# Designing a minibinder for a bacterial MmcQ/YjbR protein

The binder covers a patch of strands and loops on a bacterial MmcQ/YjbR family DNA-binding protein, where nonpolar side chains lie among charged ones. Every structure and outcome here is computed, and none comes from a binding measurement.

Target sequence: MPHVTETVQWGDDLVFKVRGKMFAVAPLEPAKVSLSFKCTKEEFDELIERPGVIPAPYLARAHWVSLEEASAMPKAEVKRRLEEAHAIVYSGLPKKTRAELENPGS

Starting binder: LPAVLREMARQLEDRDRRAAAAPGGAGRRAVDREHNENGLRFIRANLDRFRSVIRSQPELWARVRRRYGIPAAFTLEYLDEVEAEQ

The predicted pose of the binder on its target:
Amino acid sequence: MPHVTETVQWGDDLVFKVRGKMFAVAPLEPAKVSLSFKCTKEEFDELIERPGVIPAPYLARAHWVSLEEASAMPKAEVKRRLEEAHAIVYSGLPKKTRAELENPGS
Amino acid sequence: LPAVLREMARQLEDRDRRAAAAPGGAGRRAVDREHNENGLRFIRANLDRFRSVIRSQPELWARVRRRYGIPAAFTLEYLDEVEAEQ
């Protein structure tokens, strides 16, 4: 995934960003949920019907979902969903910002 | 524990209790939907209190988030977006 930043935030979360915008978060310590990520409204409505997948508390309006445990979703599907989460956030960046990332220097 | 975080904890513990009392996909989704709608009103009513906690007690906030399943994406920037959409 291009232009992704992984950081360990204070409080031990692994945060995935593109140009400072988060698209996924995984706690590195024991936590109530194992992974949260952004999705489209259509994907959100579909995913929250699955066992172990819930609207992310207080972030459902932004179409974030949370996995209550790692087994709620196959690892291959998780990878695909994270790539889509990245694409959603990347496409929402201002056009000028996206051009800078795709062509960082001449 | 700041009062806004105590009320947030109460809301999420209530959600979990009600979801356990109504196992099955449709019952769980109804509980989640209700909490999502009420939660937005709660955030909007407490924007400055949340901002204060995030700014002044970030480590406490991170521990509470992980305990109750709130993503790290609940940030000052997210709160600004919520406020702008009112």
């Amino acid at each position: 995934m291009p232009h992704v930043t992984e950081t360990v935030q204070w409080g031990d979360d692994l945060v995935f960003k593109v140009r400072g915008k988060m698209f996924a978060v995984a706690p590195l310590e024991p936590a109530k949920v194992s992974l949260s990520f952004k999705c489209t409204k259509e994907e959100f409505d579909e995913l929250i019907e699955r066992p172990g997948v819930i609207p992310a508390p207080y972030l459902a309006r932004a179409h974030w979902v949370s996995l209550e445990e790692a087994s709620a979703m196959p690892k291959a599907e998780v990878k695909r969903r994270l790539e889509e989460a990245h694409a959603i956030v990347y496409s929402g960046l201002p056009k000028k910002t996206r051009a800078e990332l795709e062509n960082p220097g001449s | 524990l700041p009062a806004v975080l105590r009320e947030m904890a109460r809301q999420l513990e209530d959600r979990d209790r009600r979801a356990a009392a109504a196992p099955g996909g449709a019952g769980r989704r109804a509980v989640d939907r209700e909490h999502n709608e009420n939660g937005l009103r709660f955030i909007r009513a407490n924007l400055d209190r949340f901002r204060s906690v995030i700014r002044s007690q970030p480590e406490l906030w991170a521990r509470v988030r992980r305990r109750y399943g709130i993503p790290a994406a609940f940030t000052l920037e997210y709160l600004d977006e919520v406020e702008a959409e009112q």

The binder's four helices and the loop after helix 3 all meet this patch, and several of its residues gather around target Y58. Mutations always refer to the binder. Each variant is built on and compared with the running best, initially the starting design.

## Helix 3 and the neighbouring loop

What do L12V and R15Q in helix 1 do alongside A73R in the loop?

Prediction: Affinity stays about level, and the running best is unchanged. R73 reaches beyond target W64 to M22 and L59, while the shorter V12 gives up leucine's close fit against target P57 and Y58. Q15 makes no lasting contact. Gain and loss may cancel.

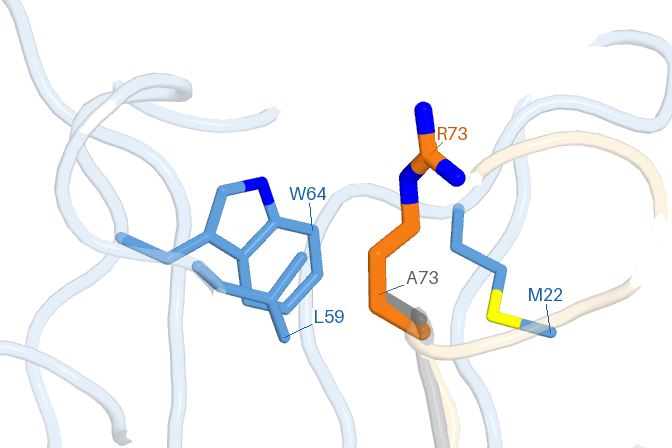
A73R beside target M22, L59 and W64, with the old side chain gray, the new one orange and target residues blue. The close-ups each come from a single predicted structure, whose polar contacts are dashed; some don't hold up in repeat predictions, and the text doesn't count them.

How does helix 3 respond to A62P and R67I?

Prediction: Affinity falls, and the variant cannot be placed reliably on the target. Binder A62 and R67 only graze target W10 and K32, respectively, so lost contacts explain little. Proline, lacking a backbone NH, may disturb the helix.

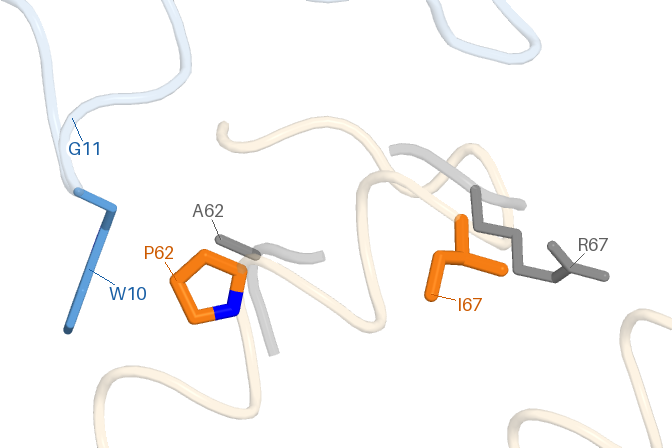
A62P and R67I with target W10 and G11.

What if A62P is paired with Y68I?

Prediction: Affinity falls sharply, and the binding position is uncertain. Binder Y68 only brushes target K32 and P57. The shared proline is a plausible cause, though it is never tested alone.

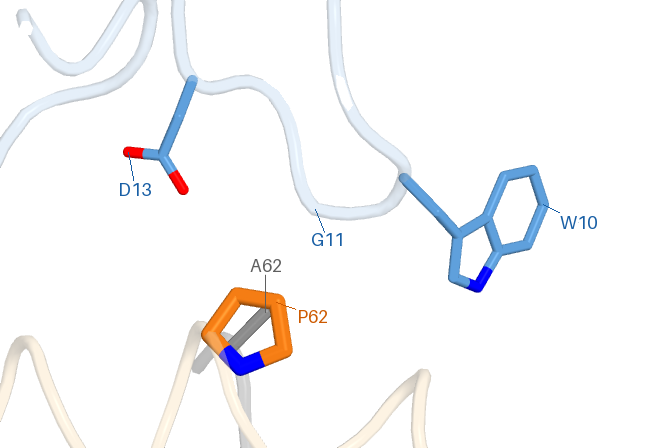
A62P near target W10, G11 and D13, with the variant laid onto the earlier design's pose.

What follows from N36Q, Y68R and P71H?

Prediction: Affinity falls, with no dependable model of the complex. In the running best, N36 touches target A60, and P71 nestles among target S36, A56 and L59. A larger, polar histidine may fit that space poorly.

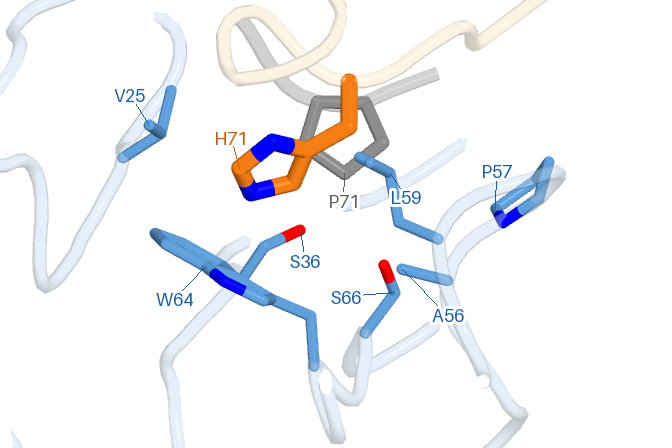
P71H amid target V25, S36, A56, P57, L59, W64 and S66.

How do R66I and Y78F in helix 4 fare?

Prediction: Affinity falls. Binder R66 forms a salt bridge with target D13 and hydrogen bonds with the backbone at target G11 and K32, whereas I66 merely rests against target D12 and D13. F78 still touches target L59 but lacks the hydroxyl that bonds to the backbone of target Y58. Either polar loss could matter.

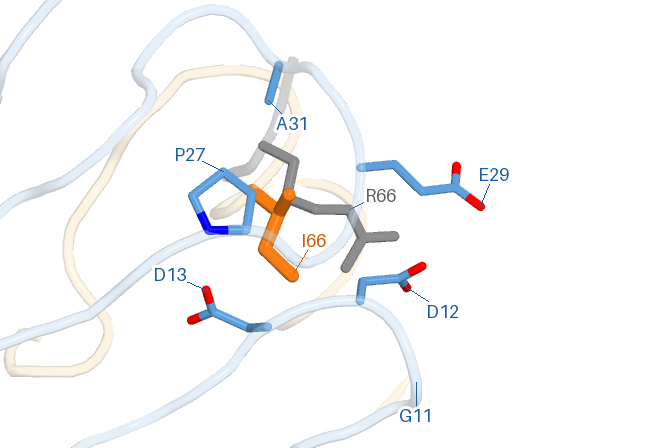
R66I with target G11, D12, D13, P27, E29 and A31.

## Charged edges and the loop

What happens with R29G, R44E and E77K?

Prediction: Affinity falls. E44 removes a positive charge near target R61 but gains no steady partner. G29 loses contact with target E49, and K77 gives up a salt bridge to target K21. These losses probably outweigh any relief from repulsion.

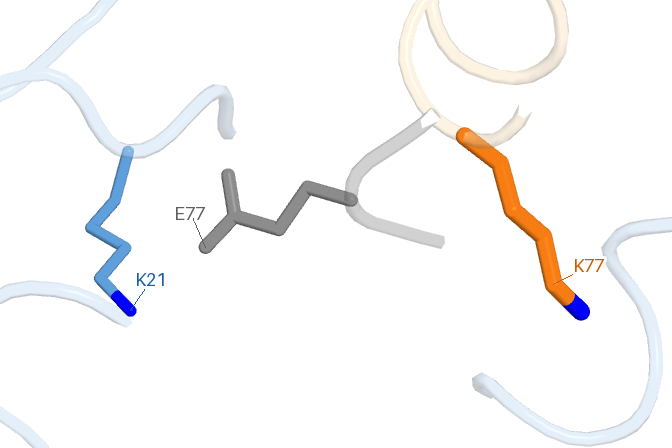
E77K and target K21.

What do R28N and G69L do together?

Prediction: Affinity falls. L69 meets target V33 and binder R29 gains a salt bridge to target E49, but N28 loses the bridge to target E68. Binder D16 and R66 also lose their links to target K32, suggesting that leucine displaces its neighbours.

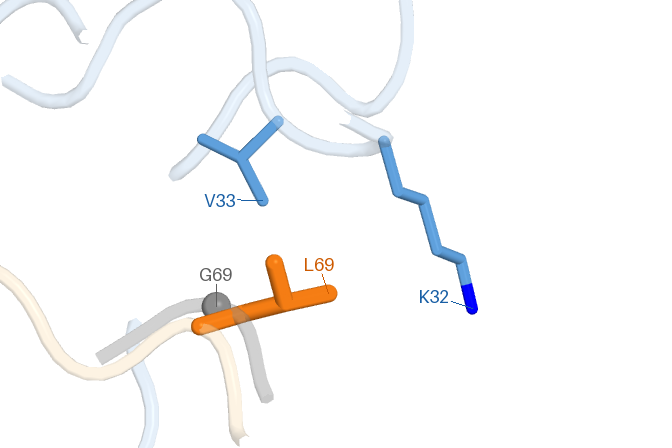
L69, from the G69L mutation, beside target K32 and V33.

How does the loop take G69D and P71W?

Prediction: Affinity falls steeply, and no trustworthy placement emerges. Binder G69 lies near target V33 and P57, an awkward setting for a charge, and tryptophan may overfill the space that holds P71.

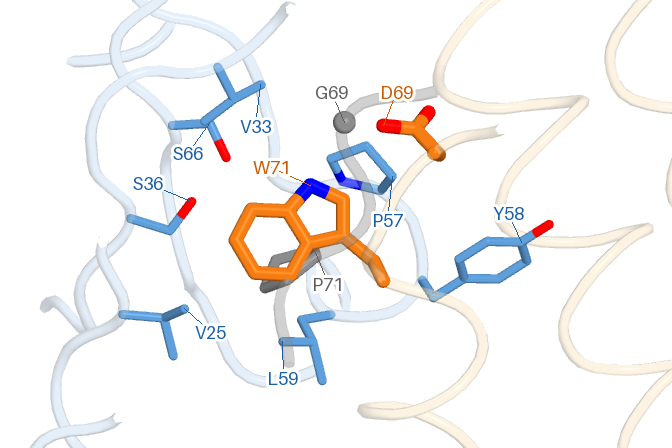
P71W and G69D with target V25, V33, S36, P57, Y58, L59 and S66.

What about D32E, R66N and P71K?

Prediction: There is a large fall in affinity, and the arrangement is in doubt. All three original residues touch the target, D32 at target P55. Asparagine cannot replace arginine's salt bridge, and lysine brings charge to proline's largely nonpolar seat, but their effects cannot be separated.

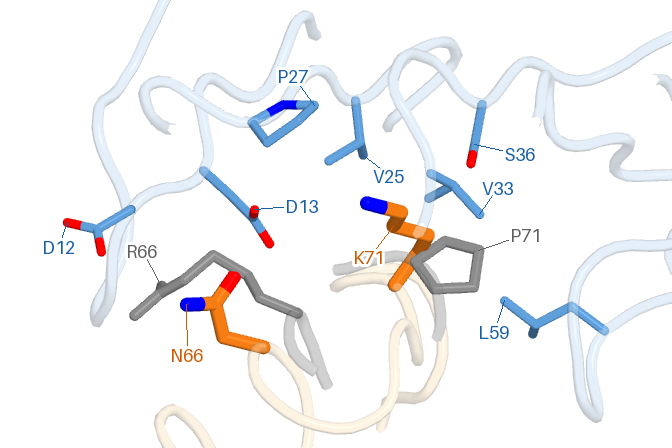
R66N and P71K with target D12, D13, V25, P27, V33, S36 and L59.

## Helices 1 and 2 along the target's P55–R61 stretch

Do R15I and L40Y change anything?

Prediction: Affinity holds about steady, and the starting design remains the running best. Y40 leans on target R61 as leucine does, and binder R15 has only glancing contacts to lose.

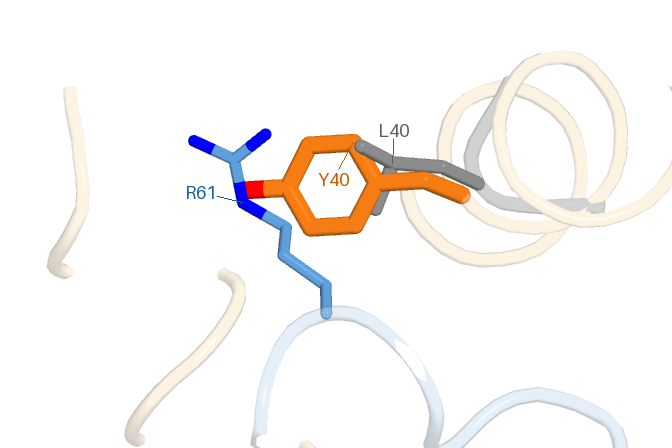
L40Y beside target R61.

What comes of H35F and F50I in helix 2?

Prediction: Affinity rises, and this variant becomes the running best. H35 has no steady partner, while F35 lies against target P57 and Y58, whose rings suit a nonpolar aromatic neighbour. Binder position 50 makes no lasting contact either way, so F35 is the likelier contributor.

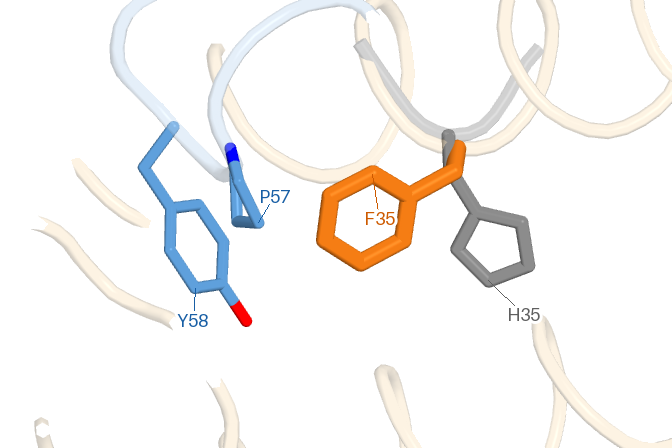
H35F with target P57 and Y58.

How do Q11V and D16I fare in helix 1?

Prediction: Affinity falls. V11 cannot make glutamine's hydrogen bond to target Y58, and I16 touches target K32 without a salt bridge. Binder F35 also loses its contacts. New hydrogen bonds from binder M8 and R15 apparently do not compensate.

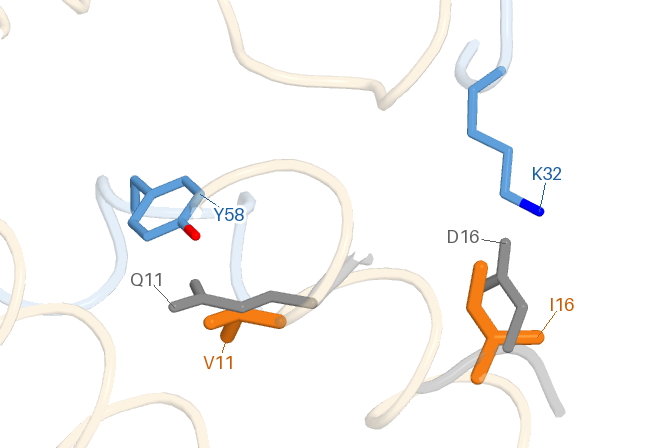
D16I and Q11V with target K32 and Y58.

What is the effect of N36M, S56E and T75S?

Prediction: Affinity rises, and all three mutations are carried forward. M36 keeps the contact with target A60, where a nonpolar chain may fit better. Neither E56 nor S75 engages the target, so threonine's contact with target M22 is lost. Binder R29 gains a salt bridge to target E49 as R28 trades target E68 for the backbone of V53. No single mutation can take the credit.

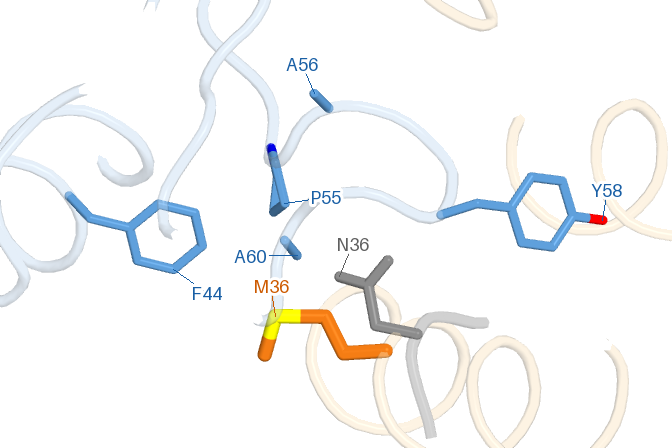
N36M with target F44, P55, A56, Y58 and A60.

Where do D32T and Y68H lead?

Prediction: Affinity rises, giving a new running best. T32 touches target P55 as aspartate does, and H68 remains marginal. The contacts do not explain the gain, though removing a charge beside that nonpolar ring may help.

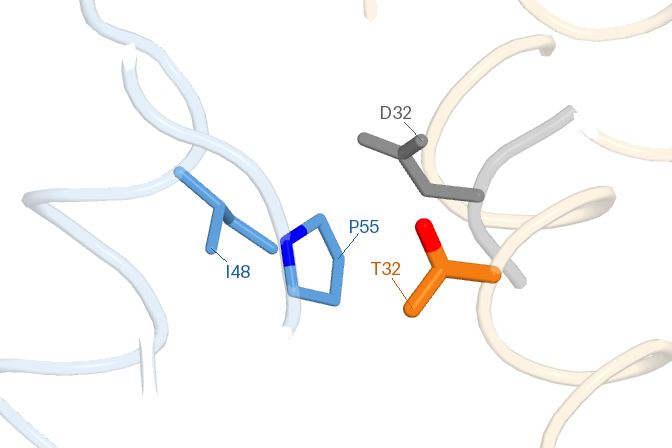
D32T near target I48 and P55.

How does helix 2 take R29V and L40D?

Prediction: Affinity falls sharply. D40 gains a salt bridge to target R61, but V29 loses one to target E49, and binder R15 loses its hydrogen bond to the backbone of target P55. The new charge pair seemingly cannot repay these losses and the removal of leucine's nonpolar surface.

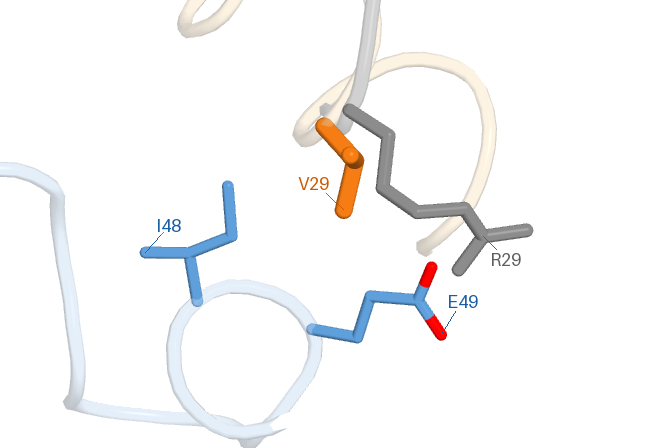
R29V near target I48 and E49, with the old binder laid onto the new pose.

## The loop and its flanking helices

What results from R15M and I70L?

Prediction: Affinity falls a long way. L70 touches target P57 as well as Y58, but M15 loses the hydrogen bond to target P55, which R15 lacks in the earlier variants that replace it. Binder M36 also leaves target F44, and binder E81 loses its bridge to target K21, hinting at a wider shift.

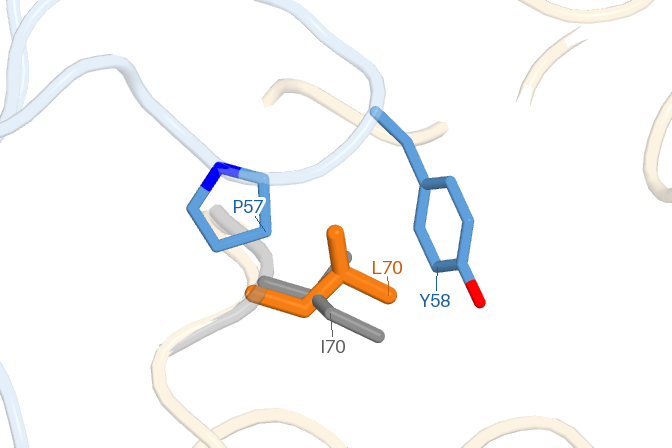
I70L with target P57 and Y58.

What do F35M and A72G do?

Prediction: A large fall in affinity follows. M35 does not keep phenylalanine's contact with target Y58. G72 lacks the methyl group that meets target D13 and V25, and may loosen the loop. Binder R66 also loses its bridge to target D13.

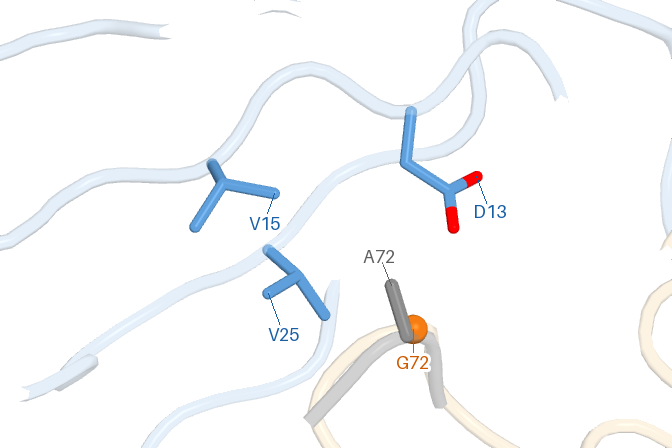
A72G with target D13, V15 and V25.

What happens with S52A, S75D and Y78F?

Prediction: Affinity falls steeply. A52 has no steady contact, and D75 brings a charge near nonpolar target M22. F78 again loses the hydrogen bond to the backbone of target Y58. Both variants carrying Y78F do worse, which implicates the hydroxyl without isolating it.

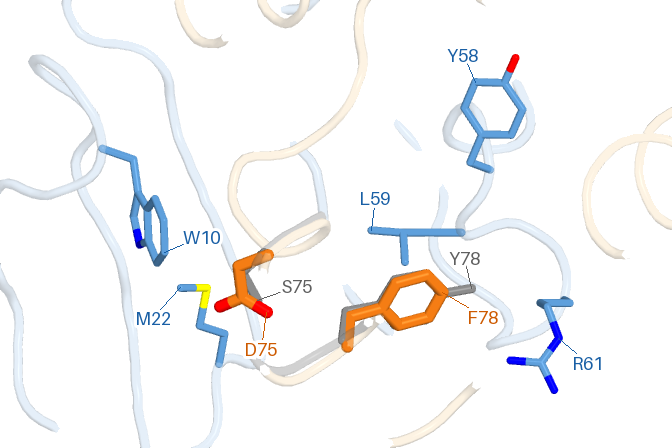
Y78F and S75D with target W10, M22, Y58, L59 and R61.

How do G25K and A73M fare?

Prediction: Affinity falls. K25 only skims target E49, while M73 reaches target M22, L59 and W64, as R73 does. Binder R15 and R66 lose contacts and binder D16 nears the like charge of target E68, so the added bulk may shift the binder.

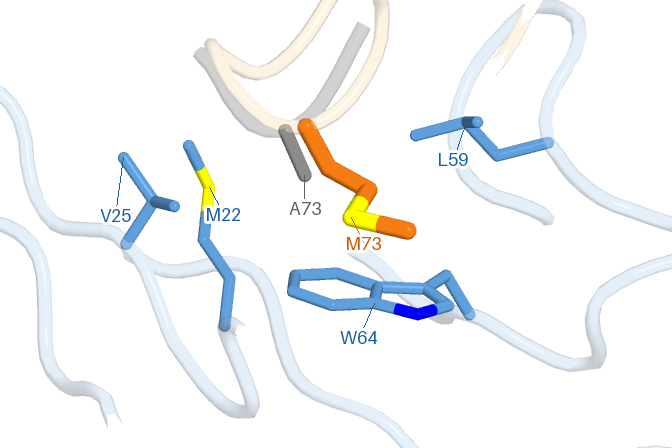
A73M with target M22, V25, L59 and W64.

## What this target wants from a binder

The best design overall carries D32T, H35F, N36M, F50I, S56E, Y68H and T75S. Its predicted affinity is far above that of the start, and its interface is modelled with confidence.

Final binder: LPAVLREMARQLEDRDRRAAAAPGGAGRRAVTREFMENGLRFIRANLDRIRSVIREQPELWARVRRRHGIPAAFSLEYLDEVEAEQ

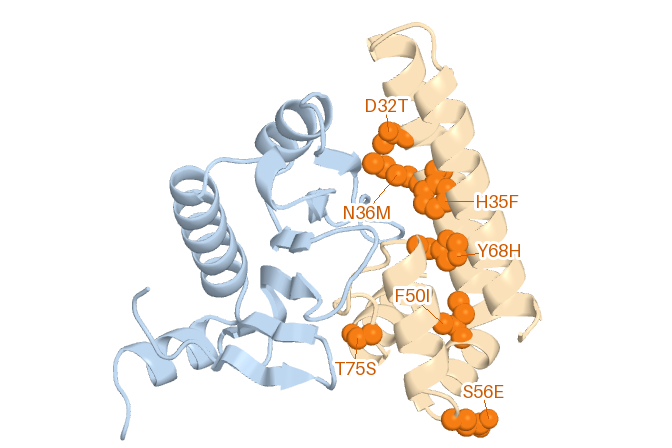
The whole final complex, with the target pale blue, the binder pale orange and side chains that differ from the start as orange spheres.

The predictions favor a nonpolar cradle around target Y58, built from binder M8, L12, F35, I43, I70 and F74. Binder Q11 and Y78 add hydrogen bonds to that tyrosine. Nearby, they favor uncharged T32 against target P55 and nonpolar M36 against target F44 and A60.

Around this core, the predictions favor complementary charges: binder R65 and R66 at the target's acidic D12/D13 patch, R28 and R29 at target E49, D16 at target K32, and helix 4 glutamates at target K21 and R61. Binder R15 contributes a hydrogen bond to the backbone of target P55.

In the loop, they favor keeping compact G69, P71 and A72, and a longer side chain at binder position 73 shows no net benefit. They argue against proline at binder position 62, bulk or charge at 69 and 71, and trading established polar links for nonpolar contact. Because every variant combines mutations, these preferences remain inferences.